Fitting an antibody Fv to an acidic loop of an OmpA-like domain

How do you grip a surface made mostly of loop, where acidic side chains and exposed backbone alternate with hydrophobic residues? Polar groups that lose their water need new partners, while the greasy patches need close packing. That is the problem posed by this site on an OmpA-like domain-containing protein from Chryseobacterium. All structures and binding changes here are computed predictions, not measurements.

Target: MKVKDTFSLPDVNFIGGRHVWLPSGNSNLLRLLKILKENPSLEVELQGHICCDYDNFDGEDADLGTFNLSWTRANAIKEFLLKQGIESTRIKVSGLGHLNPVIYPEITESDRMKNRRVELVLLNK

Starting Fv: VH: QVQLQQSGPELVRPGVSVKISCKGSGYTFTDYDIHWVKQSHAKSLEWIGVFLLLQDYINYNQKFKGRATMTVDKSSSTAYMELARLTSEDSAIYYCARGLSPLIGYLGMGYWGQGTSVTVSS VL: DIVLTQSPASLAVSLGQRATISCRASESLEVVDINRLNWFQQKPGQPPKLLISAASTLASGVPARFIGSGSGTDFSLNIHPVEEDDTAMYFCQQARRRQITFGGGTKLEIK

In silico complex, binder last:
């Protein structure tokens, strides 16, 4: 297991303007949960991302009325893990806004969906 | 109890900067947003910006971008707002205000500092 | 920027009567079924105090005689019965857009 490796969470993609992930991500979030439970010393960082409008660092979260959508996406996953018993100190959250698109320019809704994502960084073994 | 304690009154000459402090207590300082608001003689309220402490990120009102600089010192639970190149139109009361909720931004500014009077005179 | 127009600019109301303050927004403030308009009270020499969030949700410790209503672009704050302590400026504020704006304020005086 390599420290600082970054992975996209497979199929954990978000509704536009929201921190609600699509149901296709549920099985992979449960898989992440199992890994964290089976490895009690493992610490991770969840890095949120947005698509689209590059005039501002980050987008609006339509549910919360804040302008930190990339952060609220990562935090939504953290809150799920906390509800399942993972210690808060094991999970860092950051919002990277639109700085690191996986697809650019975004031409299709599929392109935009791929950028609406959370990535995982391993912070220790 | 939540408290926001601001620095005292400032009397300054045109063209200089002023830096106002806002010390938060009675809550986890880094969990909540800090807004800055100007209130002029006409009692109108003008939003200067917000520091999103959870994200370490700032949204400025475009009218103040380039003149206002918002910073925080997390170790002392203190927020700062510096306003540069002051004119008589900047004479006002300046408030810091904490968001009501750590996550829900639209619920508004639930806790306010006492205000800092800034007077710009020649 | 969203312009919030308050009316009237001032009003004088007899003790025990109803005060009605209007706030009109230049565009709809509704997002995901929540109207992003807040009301503040500011008594002389004091900072603003949050009265109502999201058009109609009463802030903690605020008396139920303060009633917020409206949706979309048209909002009102009703105070009934008006008490002596209600002498203040009242401001609406939108949280719909990145650039937060306030209404021009309404001065309430008790006769």
């Amino acid at each position: 297991m390599k420290v600082k490796d970054t992975f996209s969470l497979p199929d954990v993609n978000f509704i536009g303007g929201r921190h609600v992930w699509l149901p296709s991500g549920n099985s992979n979030l449960l898989r992440l949960l199992k890994i964290l439970k089976e490895n009690p010393s493992l610490e991770v960082e969840l890095q949120g991302h947005i698509c689209c409008d590059y005039d501002n660092f980050d987008g609006e979260d339509a549910d919360l009325g804040t302008f930190n959508l990339s952060w609220t996406r990562a935090n939504a996953i953290k809150e799920f893990l906390l509800k399942q018993g993972i210690e808060s100190t094991r999970i860092k959250v950051s919002g990277l806004g639109h700085l690191n698109p996986v697809i650019y320019p975004e031409i299709t809704e599929s392109d935009r969906m791929k950028n609406r994502r959370v990535e995982l960084v391993l912070l220790n073994k | 109890q939540v408290q926001l304690q601001q620095s005292g009154p400032e009397l300054v000459r045109p063209g200089v900067s002023v830096k106002i402090s806002c010390k938060g207590s009675g809550y986890t300082f880094t969990d909540y947003d800090i807004h800055w608001v100007k209130q002029s003689h006409a009692k109108s309220l003008e939003w200067i910006g917000v520091f999103l402490l959870l994200q370490d990120y700032i949204n400025y009102n475009q009218k103040f971008k380039g003149r206002a600089t918002m910073t925080v010192d997390k170790s002392s639970s203190t927020a700062y707002m510096e306003l540069a190149r002051l004119t008589s139109e900047d004479s006002a009361i300046y408030y810091c205000a904490r968001g009501l909720s750590p996550l829900i931004g639209y619920l508004g500014m639930g806790y306010w500092g006492q205000g800092t009077s800034v007077t710009v005179s020649s | 920027d969203i312009v919030l127009t308050q009316s009237p600019a001032s009003l004088a109301v007899s003790l025990g009567q109803r005060a009605t303050i209007s706030c009109r927004a230049s565009e709809s403030l509704e997002v995901v079924d929540i109207n992003r308009l807040n009301w503040f009270q500011q008594k002389p020499g004091q900072p603003p105090k949050l009265l109502i969030s999201a058009a109609s949700t009463l802030a903690s410790g605020v008396p139920a005689r303060f009633i917020g209503s409206g949706s979309g672009t048209d909002f009102s704050l009703n105070i009934h019965p008006v008490e002596e302590d209600d002498t203040a400026m009242y401001f609406c504020q939108q949280a719909r857009r990145r650039q937060i704006t306030f209404g021009g304020g309404t001065k309430l005086e008790i006769k």

Numbering is sequential along each chain. Binder residues carry VH or VL, and the baseline is the best design so far.

The first variant is VH Y57->K / VL V32->M. The tyrosine rests against target F57, the valine against target A62. When the pair is introduced, the predicted complex is far weaker. No reliable pose emerges, so lost packing is only a guess at the cause.

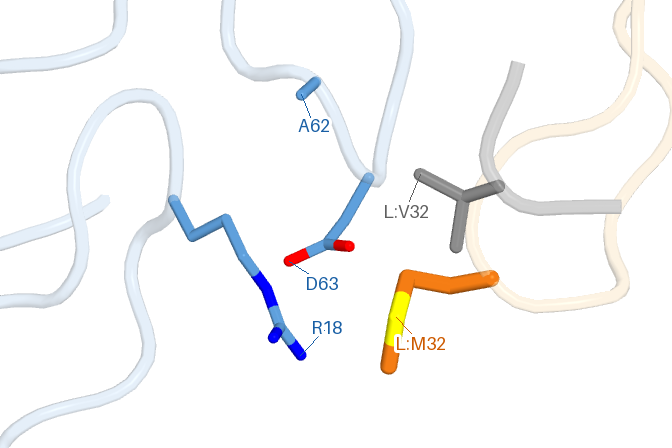
VL V32->M near target R18, A62 and D63, with the old side chain gray, the new one orange and the target residues blue. Throughout, dashed lines are the polar contacts of just the one model drawn; the description keeps to bonds found in a majority of the models.

VH Y57->N / VH Y106->M replaces that tyrosine and another, which lies against target L64 and hydrogen-bonds to it backbone to backbone. This binder is predicted to underperform the baseline badly. Its placement is uncertain, but removing both rings may cost packing surface.

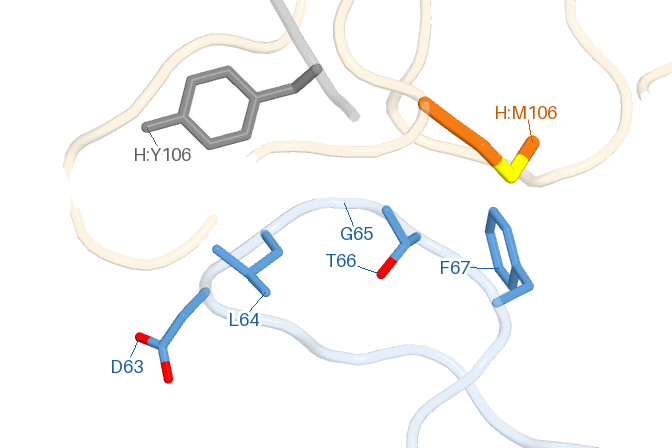
VH Y106->M, overlaid on the baseline pose, beside target D63 through F67.

VH Y106->L / VL R96->K alters the contact with target L64 and a salt bridge to target E60. Against the baseline, it is predicted to be a much poorer binder, with no dependable pose. Lysine keeps the charge but may miss arginine's reach and hydrogen-bond geometry.

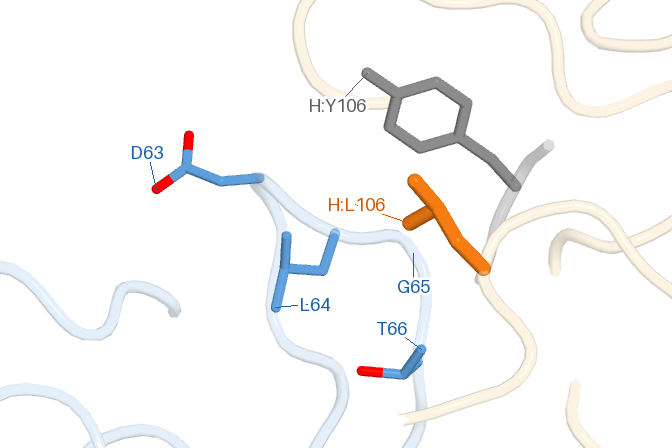
VH Y106->L beside target D63 through T66.

In VH G105->A / VL R97->G, the original glycine bonds to the backbone of target L64, and the arginine grazes target F67. The pair sharply weakens predicted affinity. The contacts are unresolved, though adding or removing glycine could reshape either loop.

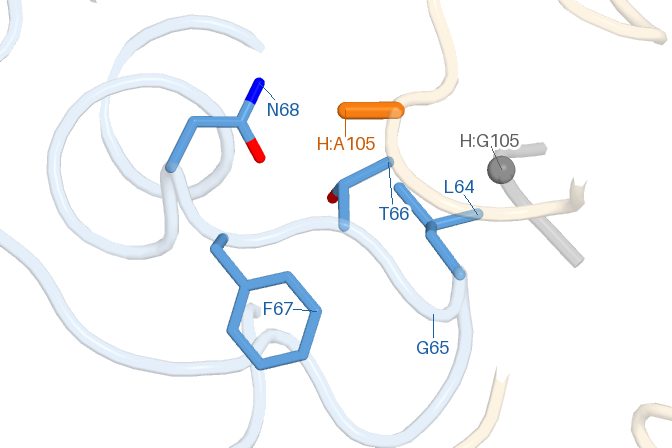
VH G105->A, overlaid on the baseline pose, near target L64 through N68.

VH Y57->L / VH Y106->F changes the rings lying on target F57 and L64. In the computational screen, binding falls steeply and no pose is trustworthy. Keeping both positions hydrophobic is apparently not enough.

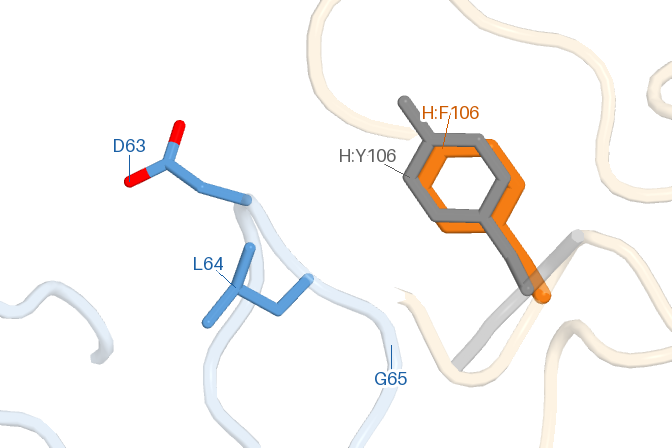
VH Y106->F beside target D63, L64 and G65.

VH G105->I / VL V32->R replaces the glycine bonded to target L64 and a valine touching target A62. With these in place, the modelled complex is much weaker and its geometry unclear. Either larger side chain might crowd the target loop.

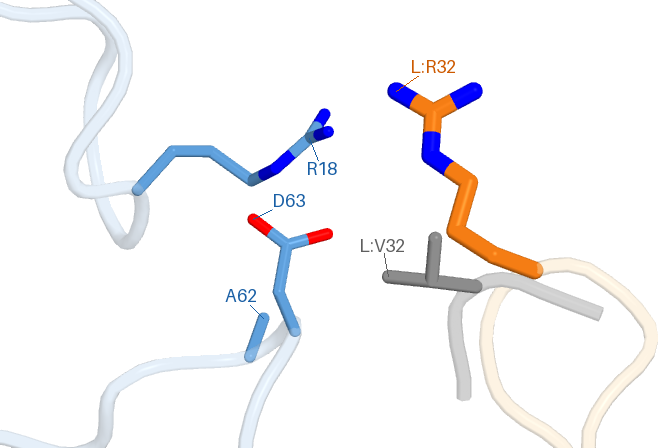
VL V32->R, overlaid on the baseline pose, near target R18, A62 and D63.

VH L103->I / VL R96->K involves the leucine against target W71 and the arginine paired with target E60. This binder is expected to fall far short of the baseline, and it cannot be placed reliably. Both variants with VL K96 lose, which casts suspicion on the lysine without isolating it.

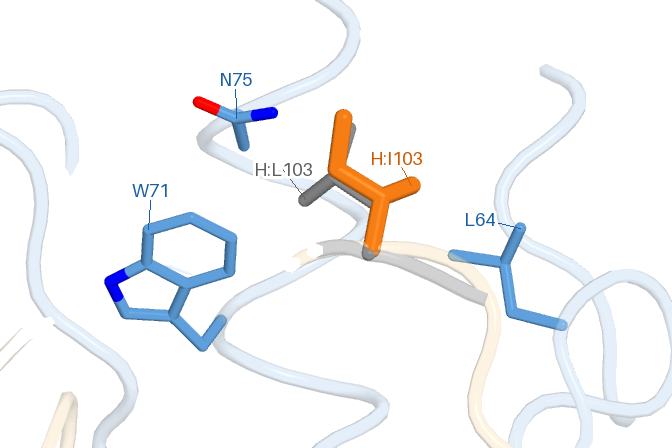
VH L103->I among target L64, W71 and N75.

VH Y57->N / VH G105->S puts small polar residues at the contacts with target F57 and L64. Relative to the baseline, the prediction is a poorer binder. There is no credible pose to explain why.

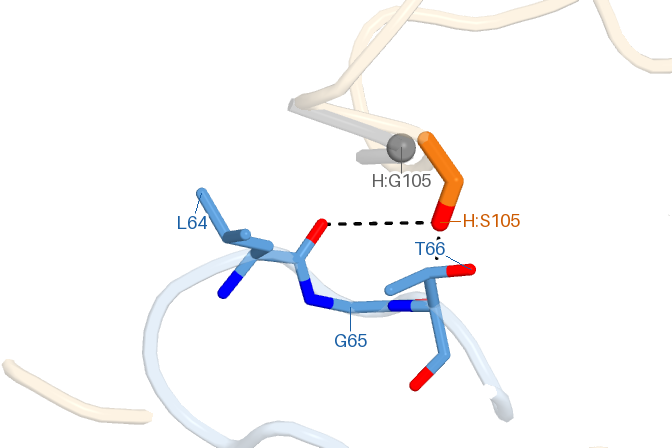
VH G105->S beside target L64, G65 and T66.

In VH Q55->G / VL V32->I, the glutamine starts against target N68 and W71, the valine against target A62. The pair improves predicted affinity and becomes the baseline. VH G55 only brushes target F57 and W71, while VL I32 covers target A62 and D63. Nearby, VH L52 now meets target N68, the VH L54 backbone hydrogen-bonds to that asparagine, and VH Y57 reaches target F67. Removing the glutamine may let the VH loop settle closer, while isoleucine extends valine's branched shape. Either could account for the gain.

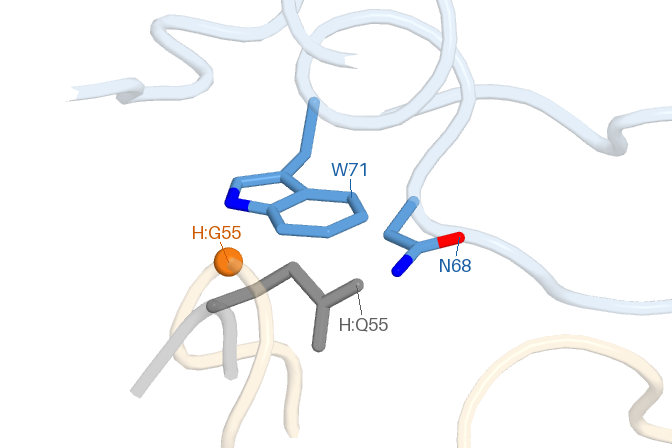
VH Q55->G beside target N68 and W71.

VH L54->Y / VH G55->L enlarges the leucine that engages target N68 and W71, along with the new glycine skimming target F57 and W71. The screen predicts much weaker binding, without a firm pose. Perhaps this turn lacks room for so much bulk.

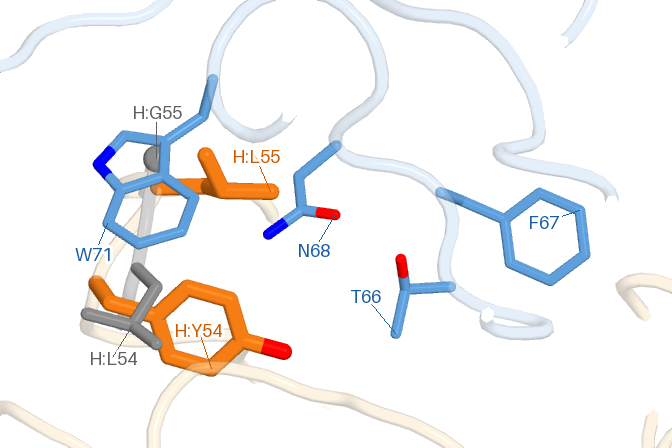
VH L54->Y / VH G55->L, overlaid on the baseline pose, near target T66, F67, N68 and W71.

Next is VH Y106->S / VL R98->P. The tyrosine covers target L64. The arginine forms a salt bridge with target D53, lies along target N56 and F67, and bonds to the backbone of target D58. Once both are replaced, the computed complex is far weaker. Its pose is uncertain, but neither replacement seems long enough to reproduce those side-chain contacts.

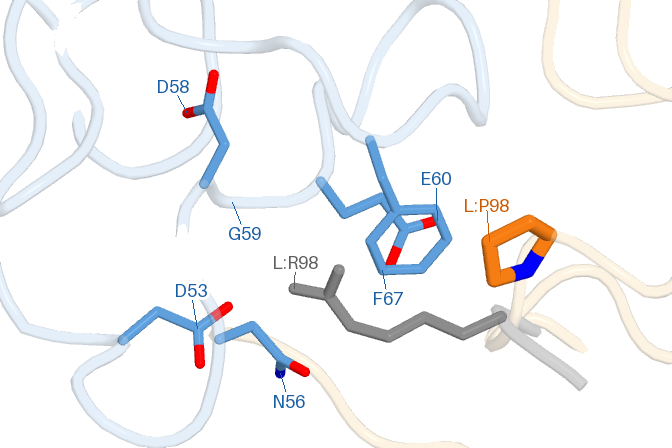
VL R98->P among target D53, N56, D58 and F67.

VH I104->L / VL V31->I changes a residue in light contact with target L64 and T66 and another resting on target A62. The binder is predicted to trail the baseline by a wide margin. Without a reliable pose, the cost of such mild substitutions goes unexplained.

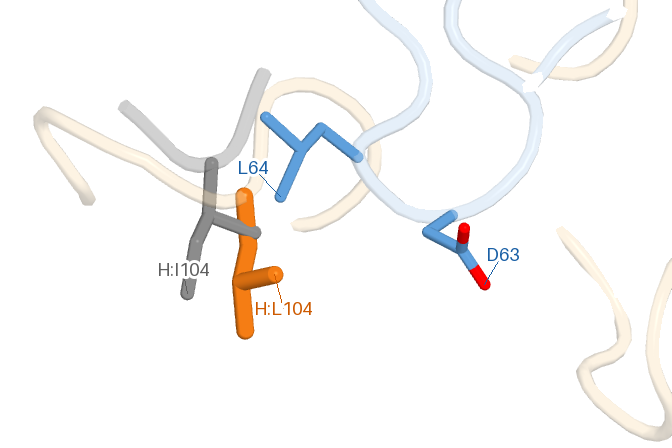
VH I104->L beside target D63 and L64.

VH L103->F / VL V31->I adds bulk at contacts with target W71 and A62. Against the baseline, it is modelled as a far poorer binder with no settled pose. VL I31 is shared with the previous variant and may fit badly, though neither tests it alone.

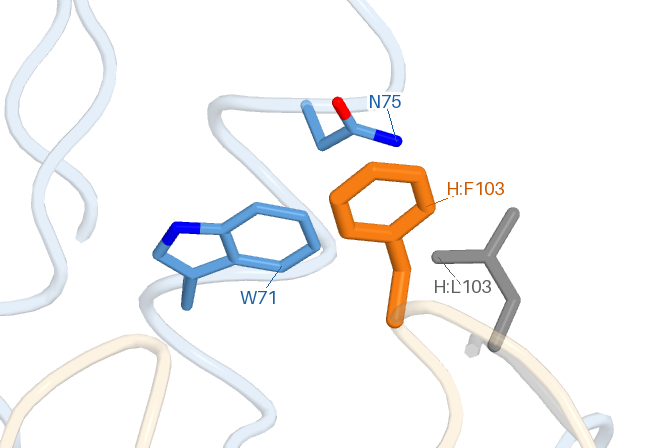
VH L103->F, overlaid on the baseline pose, near target W71 and N75.

VH G55->K / VH Y57->F replaces the glycine grazing target F57 and W71 and the tyrosine against target F67. Predicted affinity drops heavily, and the new contacts are unclear. A long side chain at VH 55 might undo the close approach that glycine seems to allow.

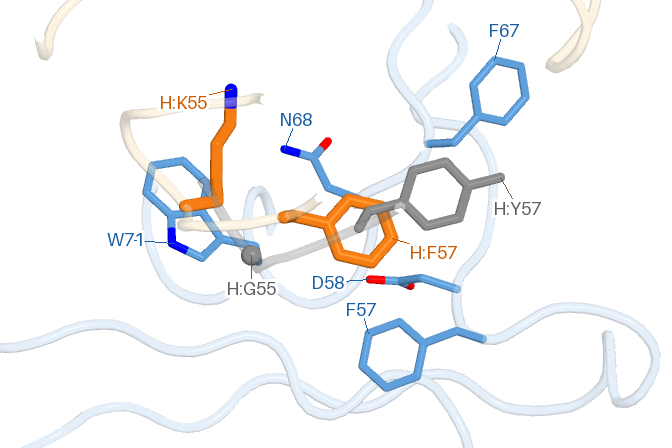
VH G55->K / VH Y57->F near target F57, F67, N68 and W71.

In VH L54->K / VL I100->K, the leucine leans on target W71 and bonds through its backbone to target N68, while the isoleucine has no lasting target contact. The screen predicts stronger binding, so both lysines join the baseline. VH K54 keeps the leucine's contacts, plausibly by laying its hydrocarbon stem on the indole, and VL K100 just skims target F67. VH L103 shifts from target W71 to L64. Extra positive charge may suit this acidic site, although neither lysine forms a salt bridge with it.

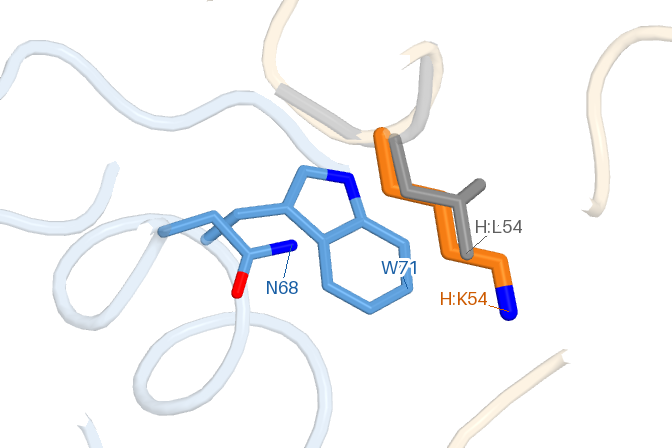
VH L54->K beside target N68 and W71.

For VH Y57->T / VH I104->R, the baseline has the tyrosine against target F57 and bonded to its backbone, with the isoleucine brushing target L64. When both substitutions go in, the predicted complex is tighter, and both are kept. VH T57 sits against target N68, VH R104 still only brushes target L64, and VH K54 loses its backbone bond to target N68. These contacts do not clearly explain the gain. Threonine's compact shape or arginine's charge may contribute.

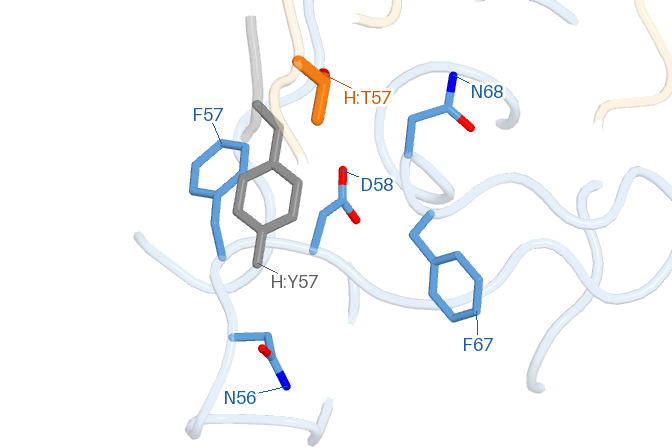
VH Y57->T near target F57, F67 and N68.

The best design overall therefore carries VH L54->K / VH Q55->G / VH Y57->T / VH I104->R / VL V32->I / VL I100->K. It is predicted to bind far better than the start, with a confidently modelled interface.

Final Fv: VH: QVQLQQSGPELVRPGVSVKISCKGSGYTFTDYDIHWVKQSHAKSLEWIGVFLLKGDTINYNQKFKGRATMTVDKSSSTAYMELARLTSEDSAIYYCARGLSPLRGYLGMGYWGQGTSVTVSS VL: DIVLTQSPASLAVSLGQRATISCRASESLEVIDINRLNWFQQKPGQPPKLLISAASTLASGVPARFIGSGSGTDFSLNIHPVEEDDTAMYFCQQARRRQKTFGGGTKLEIK

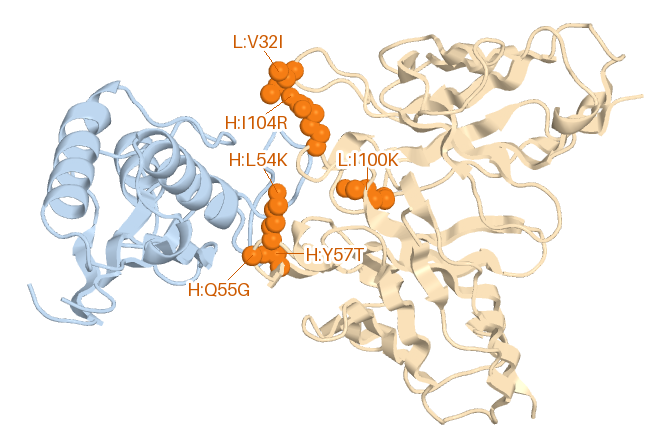
The final complex, with the target pale blue, the binder pale orange and side chains that differ from the start as orange spheres.

The predictions favor a binder that pairs with the target loop's backbone and answers its acids. VH G105 and VH Y106 bond to the backbone of target L64, VL R36 to that of target A62, and VH N59 to that of target F67. Arginines at VL 96 and VL 98 bridge to target E60 and D53, respectively. For packing, the favored arrangement has VH L103 and VH Y106 on target L64, branched VL V31 and VL I32 on target A62, VH L52 and VH T57 on target N68, and VH K54 on target W71. Glycine at VH 55 and added positive charge at lightly contacting positions accompany the predicted gains.

The predictions discourage bulk at VH 55, any side chain at VH 105, and replacing VH L103, VH Y106, VL V31 or the bridging arginines, even with similar residues. Charge is no blanket remedy, since variants with VH K55, VH K57 or VL R32 all fare poorly. Every substitution comes paired with another, so each single-position preference remains an inference.